User: The target is Peptidase inhibitor family I36 from Actinoplanes campanulatus.

Target sequence: MAAVVGVSSPAFAIHQPDPFSCSWNRTFGSGDFLWLKILQTNPSAPWTPLCFVDAGSAWDLNVRSVVGLHTGNNAGIIGSDTVLWAFPKWHDDFTNYGTVRHLTIYS

Starting minibinder: QNPEKAVEFFEKFQGNPLFRKLMSLVAAALFKAIKRTKDKAKLERALDRFLAKLVEAAEDPDDITDKDVKKFKKEFEKLLNQ

Co-folded model of the target and the binder:
Amino acid sequence: MAAVVGVSSPAFAIHQPDPFSCSWNRTFGSGDFLWLKILQTNPSAPWTPLCFVDAGSAWDLNVRSVVGLHTGNNAGIIGSDTVLWAFPKWHDDFTNYGTVRHLTIYS
Amino acid sequence: QNPEKAVEFFEKFQGNPLFRKLMSLVAAALFKAIKRTKDKAKLERALDRFLAKLVEAAEDPDDITDKDVKKFKKEFEKLLNQ
Repeated sequence: MAAVVGVSSPAFAIHQPDPFSCSWNRTFGSGDFLWLKILQTNPSAPWTPLCFVDAGSAWDLNVRSVVGLHTGNNAGIIGSDTVLWAFPKWHDDFTNYGTVRHLTIYS
Repeated sequence: QNPEKAVEFFEKFQGNPLFRKLMSLVAAALFKAIKRTKDKAKLERALDRFLAKLVEAAEDPDDITDKDVKKFKKEFEKLLNQ
């Protein structure tokens, strides 16, 4: 599958797991997924996670209102309109990234 | 790709305001390129080459100048057009 140069294997960029798996990983799991922290208008739940897993690059993101980052067991690069940063594993912050355009998770 | 080297480099340089200015300019250029091209492999290669050039060229954050910022911004733009 992935042995041939230029063949699409891995066939896809990093994945967004379903919202239940994302919430489970945050609440009860290892916390090893990367998640963007998305600002919410509800003060009882001021942000919600949008999770990403597996190595690869997502170049067509338009994730608005990103107010934090949890990297879990992932190092990579995050790019927004104003930030380009190579993040380490197990980083957690509440930095205003604005609109995230690009995300890479390294193998 | 050398993720450990990239991470270590950013940890060393992220406190320098000229480095942050450079990264902001590079982020803006990358965003424009993302909007303009469907060839994302080209973008990935440009970013990888740029980061490698930064890691090899930059030894001391205290030596960064405005001239360096302009130089590396232009270099990234050239890589995006390859």

Advisor: Every structure and binding outcome here comes from prediction, not measurement.

User: I'm deciding whether to order the binder with F to L at positions 10 and 31. Does it bind better or worse than the starting design?

Advisor: Far worse; predicted binding drops sharply. In the starting binder, F10 on helix 1 rests against the target's W85 and A86, and F31 on helix 2 against its D81 and R101. The variant has no reliable placement. Losing either ring could be responsible, and the starting design remains the current lead.

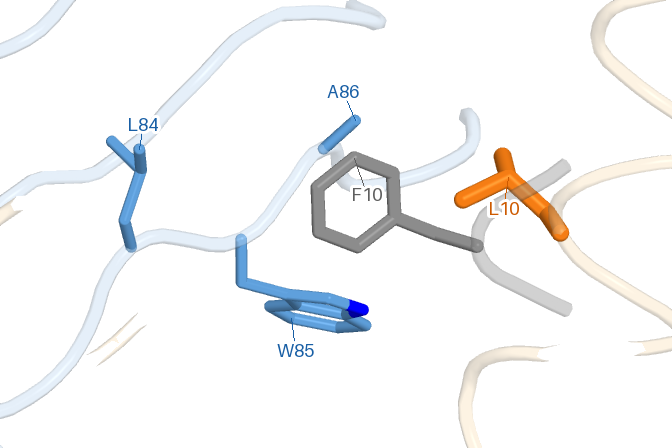
F to L at position 10, overlaid on the earlier pose, with the old side chain gray, the new one orange and target L84, W85 and A86 blue. The close-ups each come from a single predicted structure, whose polar contacts are dashed; the text follows the consensus of the predictions, so the two can differ.

User: Do F to M at position 31 and L to F at position 47 strengthen or weaken the complex?

Advisor: They greatly weaken the predicted complex. Binder L47, on helix 3, originally meets target I77. Enlarging it while removing the ring beside target R101 may spoil the fit, but the modelled pose is too uncertain to show how.

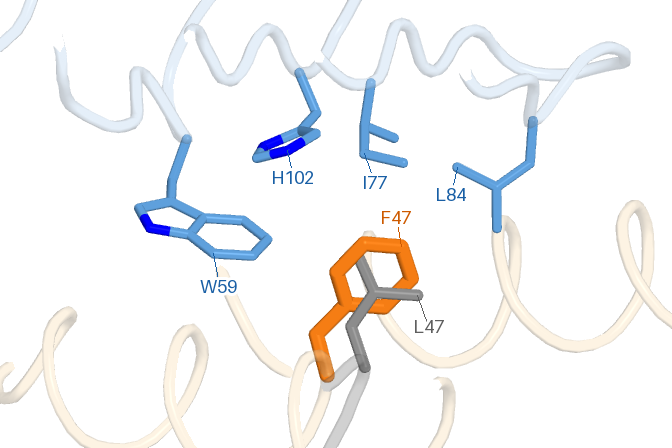
L to F at position 47, with target W59, I77, L84 and H102.

User: Is binding gained or reduced with E to Q at position 11 and M to Q at position 23?

Advisor: Gained, by a large predicted margin. On binder helix 2, M23 only grazes target L84, whereas Q23 lies against target V83 and makes two hydrogen bonds to L84's backbone, one from its own backbone. Binder position 11 just brushes target P88 before and after. An amide suits exposed strand backbone, so Q23 is the likelier contributor, though it isn't tested alone. Both mutations enter the current lead.

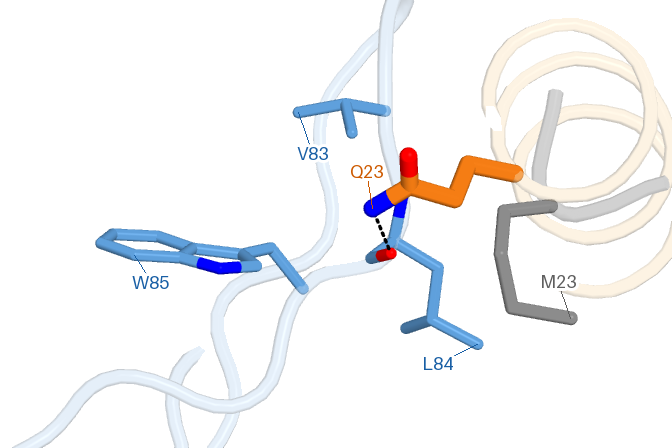
M to Q at position 23, with target V83, L84 and W85.

User: Suppose S to T at position 24 and A to G at position 27 were present. Would this become a poorer binder?

Advisor: No, it is predicted to be about as good as before. On helix 2, T24 turns a faint contact with target T82 into a hydrogen bond to its backbone, while G27 gives up alanine's packing against target V83 and L84. Elsewhere, binder F31 and I34 gain contacts, and K40 loses its salt bridge to target D60. Gains and losses may cancel, and the current lead stays.

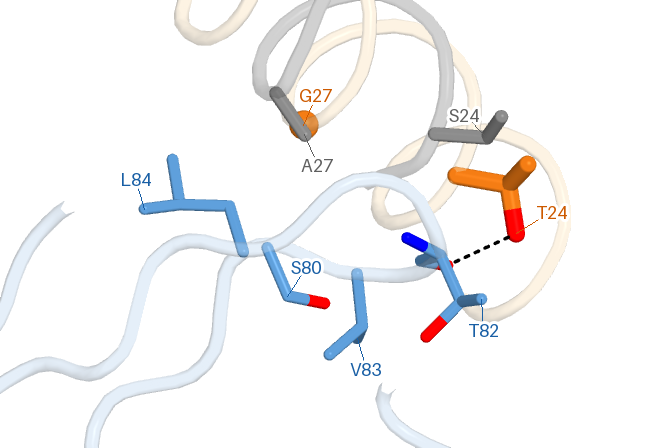
S to T at position 24 and A to G at position 27, with target T82, V83 and L84.

User: Do F to M at position 31 and E to Y at position 44 leave binding unchanged?

Advisor: No, predicted binding goes down steeply. In the current lead, F31 leans on target R101, and E44 on helix 3 meets target W59. Tyrosine could in principle stack with tryptophan, but no dependable pose emerges to support that. Neither mutation is kept.

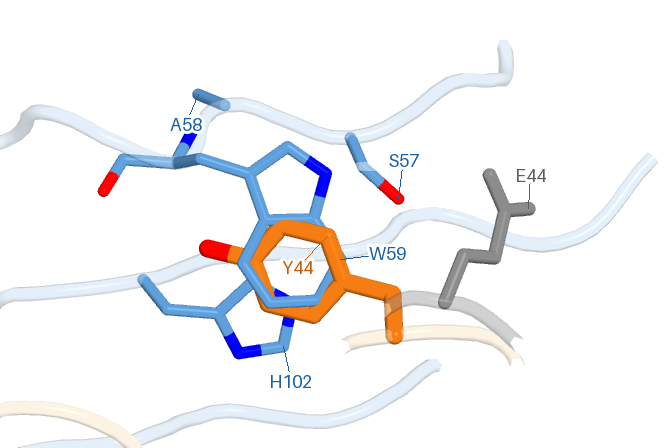
E to Y at position 44, overlaid on the earlier pose, with target S57, W59 and H102.

User: Would I to L at position 34 with K to R at position 35 bind better or worse than the current lead?

Advisor: Much worse, according to the prediction. On binder helix 2, I34 sits against target W59, while K35 has no lasting contact. Leucine's different branching may fit that ring poorly, or arginine may interfere. With the variant's placement unresolved, the contacts don't explain why such conservative mutations cost so much.

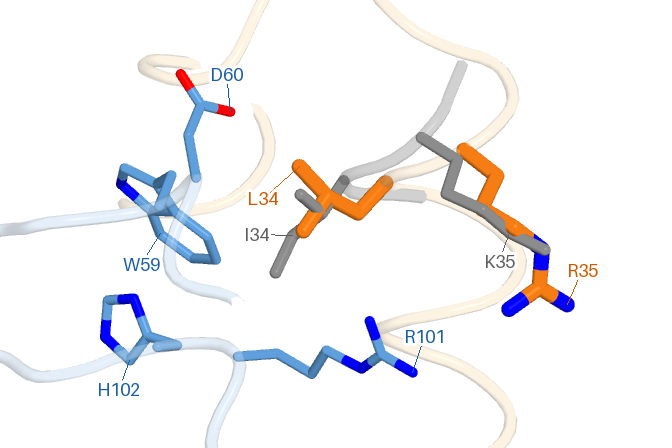
I to L at position 34 and K to R at position 35, with target W59, D60 and R101.

User: Is the complex stronger or weaker with Q to L at position 23 and E to W at position 44?

Advisor: Far weaker as modelled, with no convincing bound arrangement. Leucine cannot reproduce the side-chain hydrogen bond from binder Q23 to target L84, and tryptophan adds considerable bulk where binder E44 meets target W59. Either could account for the loss.

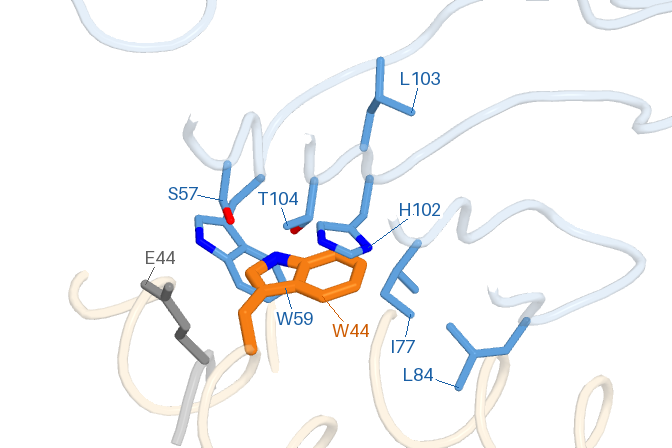
E to W at position 44, overlaid on the earlier pose, with target S57, W59 and H102.

User: Do F to M at position 31 and I to A at position 34 increase or reduce binding?

Advisor: They reduce predicted binding severely. The binder's F31 and I34 cover target R101 and W59 from neighboring turns of helix 2. Shrinking both probably removes too much packing surface, although the variant can't be placed well enough to confirm it.

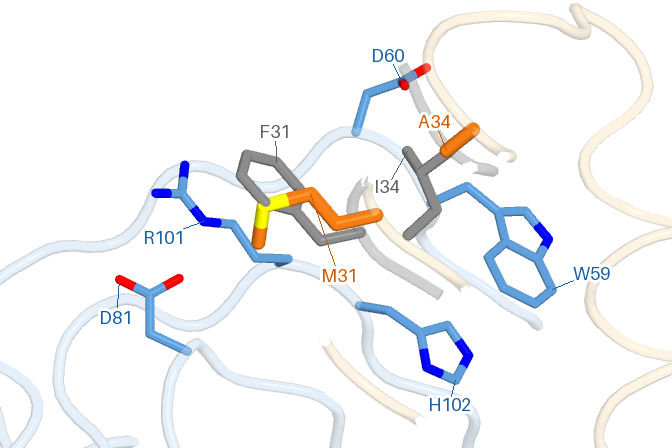
F to M at position 31 and I to A at position 34, overlaid on the earlier pose, with target W59, D81 and R101.

User: Suppose the binder had S to T at position 24 and F to T at position 31. Would it be poorer?

Advisor: No, it is predicted to be better, and it becomes the current lead. Binder T24 again bonds to the backbone of target T82. T31 keeps phenylalanine's contact with target R101 and adds a hydrogen bond to target D81, suggesting that a small hydroxyl side chain suits this charged patch. Binder A27 and I34 also gain packing, though K35 comes near the like-charged target R101, and Q23 loses its contact with target V83 and its backbone-to-backbone bond. Neither threonine is tested alone, so the credit belongs to the pair.

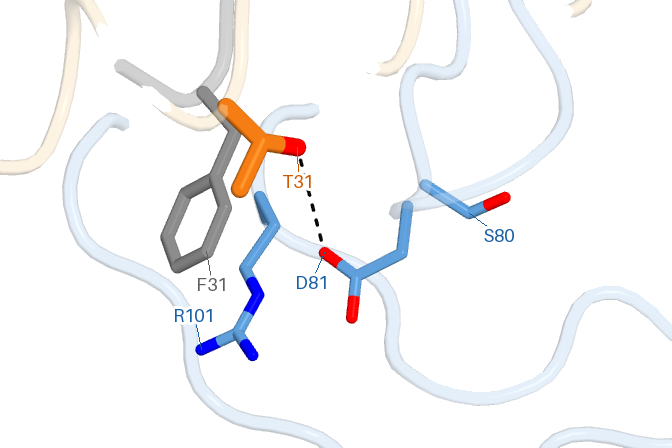
F to T at position 31, with target S80, D81 and R101.

User: Does binding stay the same with I to M at position 34 and K to P at position 40?

Advisor: No, computed binding falls a long way, and no trustworthy pose remains. Binder I34 and K40 both press against target W59, and K40 pairs with target D60. Proline removes that charge and may distort helix 3, while flexible methionine may pack less firmly than isoleucine.

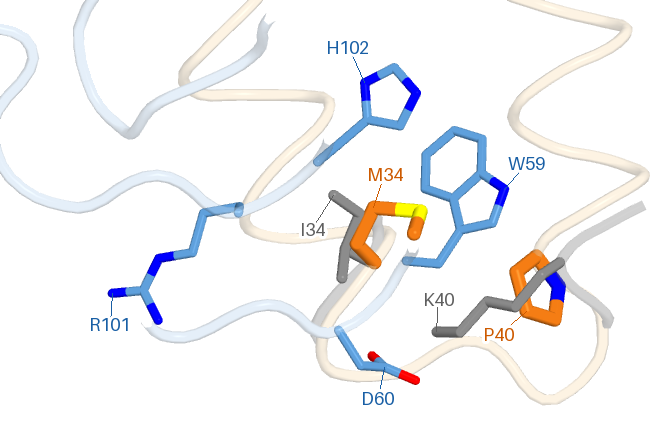
I to M at position 34 and K to P at position 40, overlaid on the earlier pose, with target W59 and D60.

User: I'm considering T to L at position 31 with N to D at position 81. Is that better or worse?

Advisor: Worse; predicted binding drops. Binder L31 still reaches target R101 but cannot hydrogen-bond to target D81. Binder A27 and I34 lose their recent gains, while Q23 recovers its earlier contacts. The binder's own position 81, on helix 4, makes no steady contact in either form, so the missing hydroxyl is the more plausible cause.

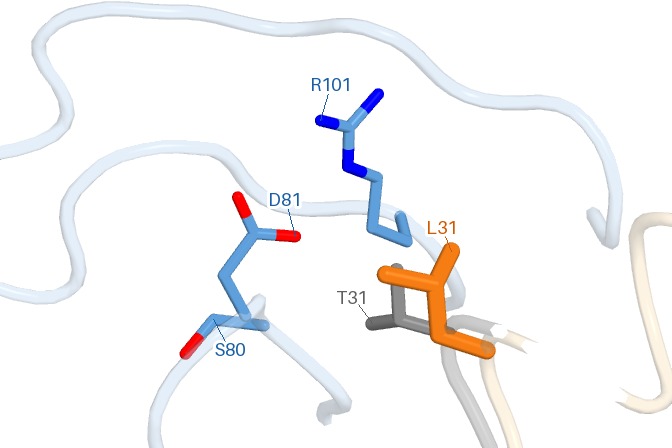
T to L at position 31, with target S80, D81 and R101.

User: Do K to S at position 40 and E to D at position 44 strengthen or weaken the complex?

Advisor: They weaken it greatly in the prediction, leaving its geometry uncertain. Serine cannot replace binder K40's salt bridge to target D60 and offers little surface to target W59. Binder E44 only skims target S57 and W59 in the current lead, so I suspect position 40 more, without excluding 44.

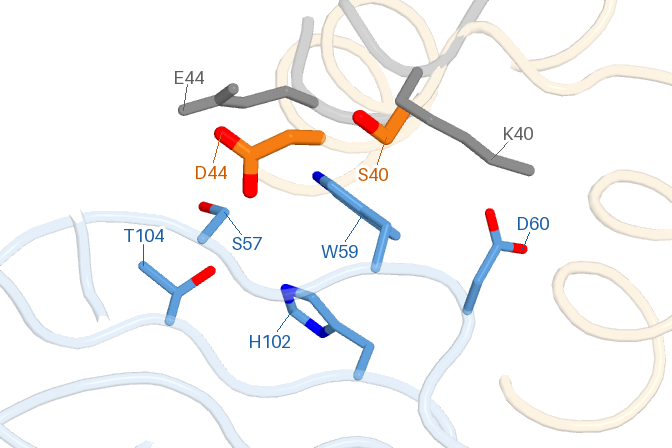
K to S at position 40 and E to D at position 44, overlaid on the earlier pose, with target S57, W59 and D60.

User: Is binding gained or reduced with K to I at position 40 and L to S at position 47?

Advisor: Predicted binding is heavily reduced. Isoleucine lacks the charge that pairs with target D60, and small, polar serine replaces a leucine now resting on target L84. Both losses plausibly matter, but there is no credible pose from which to read new contacts.

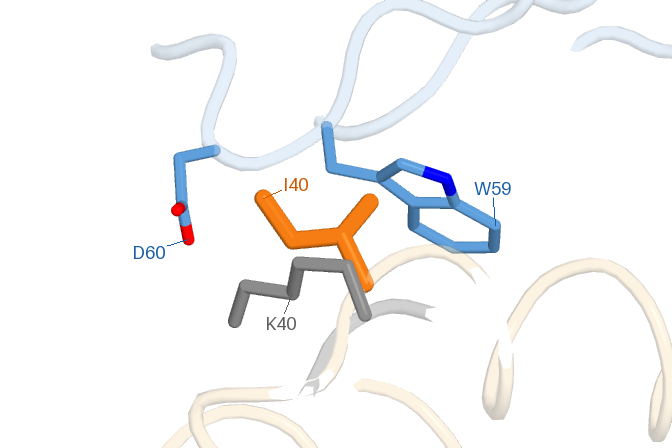
K to I at position 40, overlaid on the earlier pose, with target W59 and D60.

User: Would A to R at position 6 and L to F at position 47 make this a poorer binder?

Advisor: Yes, it is expected to be poorer. On helix 1, R6 hydrogen-bonds to target Y106, which alanine hardly reaches. Binder F47 keeps target L84 and adds W59, I77 and H102, and binder E44 bonds to target S57. However, binder T24 loses its bond to target T82, and A27 its packing against target L84. The larger side chains may shift helix 2, so extra contacts need not mean a better fit.

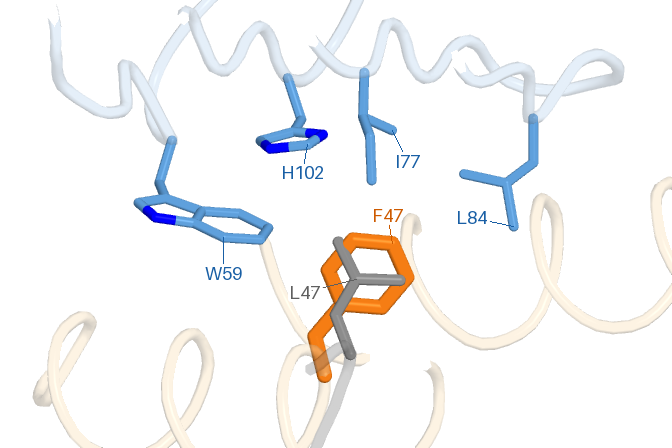
L to F at position 47, with target W59, I77, L84 and H102.

User: Do V to I at position 7 and L to A at position 43 leave binding unchanged?

Advisor: No, modelled binding goes down sharply. On helix 1, I7 meets the same target residues as valine: A86, F87 and P88. On helix 3, A43 scarcely reaches target W59, which leucine packs against. Binder A27 and I34 lose contacts too, although L30 gains target H102. Lost hydrophobic cover on W59 seems the likeliest explanation.

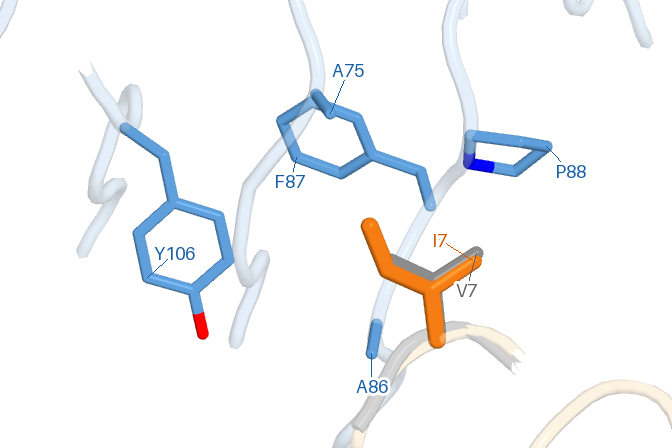
V to I at position 7, with target A86, F87 and P88.

User: Does a variant with A to I at position 6 and V to A at position 26 bind better or worse than the current lead?

Advisor: Better; predicted binding improves, and both mutations are kept. Binder I6 only brushes target I77, A86 and Y106, little more than alanine does, and A26 on helix 2 has less contact with target L84 than valine. Meanwhile, binder Q23 regains its backbone-to-backbone bond with L84, and binder L47 reaches target W59. The direct contacts don't explain the gain, but the helices may settle more favorably.

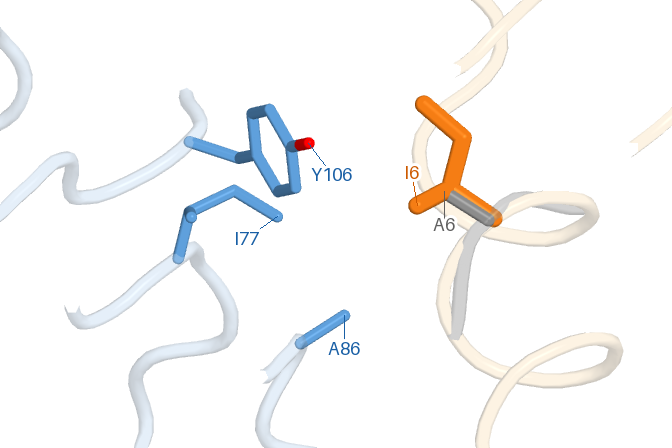
A to I at position 6, with target I77, A86 and Y106.

User: Which design is best overall, and what does this target want from a binder?

Advisor: The best carries I6, Q11, Q23, T24, A26 and T31. It has a confidently modelled interface and is predicted to bind far better than the start.

Final sequence: QNPEKIVEFFQKFQGNPLFRKLQTLAAAALTKAIKRTKDKAKLERALDRFLAKLVEAAEDPDDITDKDVKKFKKEFEKLLNQ

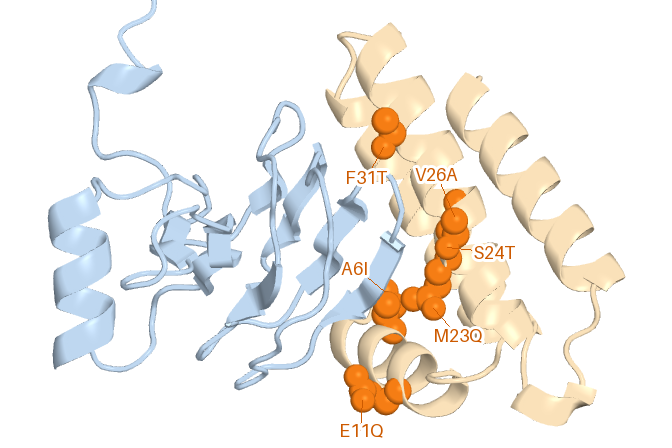
The whole final complex, with the target pale blue, the binder pale orange and side chains that differ from the start as orange spheres.

The predictions favor surrounding target W59 with binder L30, I34, K40, L43, E44 and L47, mostly through aliphatic packing, with K40 also pairing with target D60. Binder A27, L47 and F50 cover target L84, and L51 meets target I77. On helix 1, nonpolar P3, V7 and F10 lie against target Y106 and the stretch from W85 to P88.

Along helix 2, they favor neutral hydrogen-bonding side chains: glutamine at 23 for the backbone of target L84, threonine at 24 for that of T82, and threonine at 31 for D81. Alanine at 26 is favored together with isoleucine at 6.

They disfavor variants that replace binder I34 or K40, shrink F10 or L43, or carry leucine at 23, leucine or methionine at 31, an aromatic or aspartate at 44, or phenylalanine or serine at 47. Every mutation comes paired with another, so these preferences for individual positions remain inferences.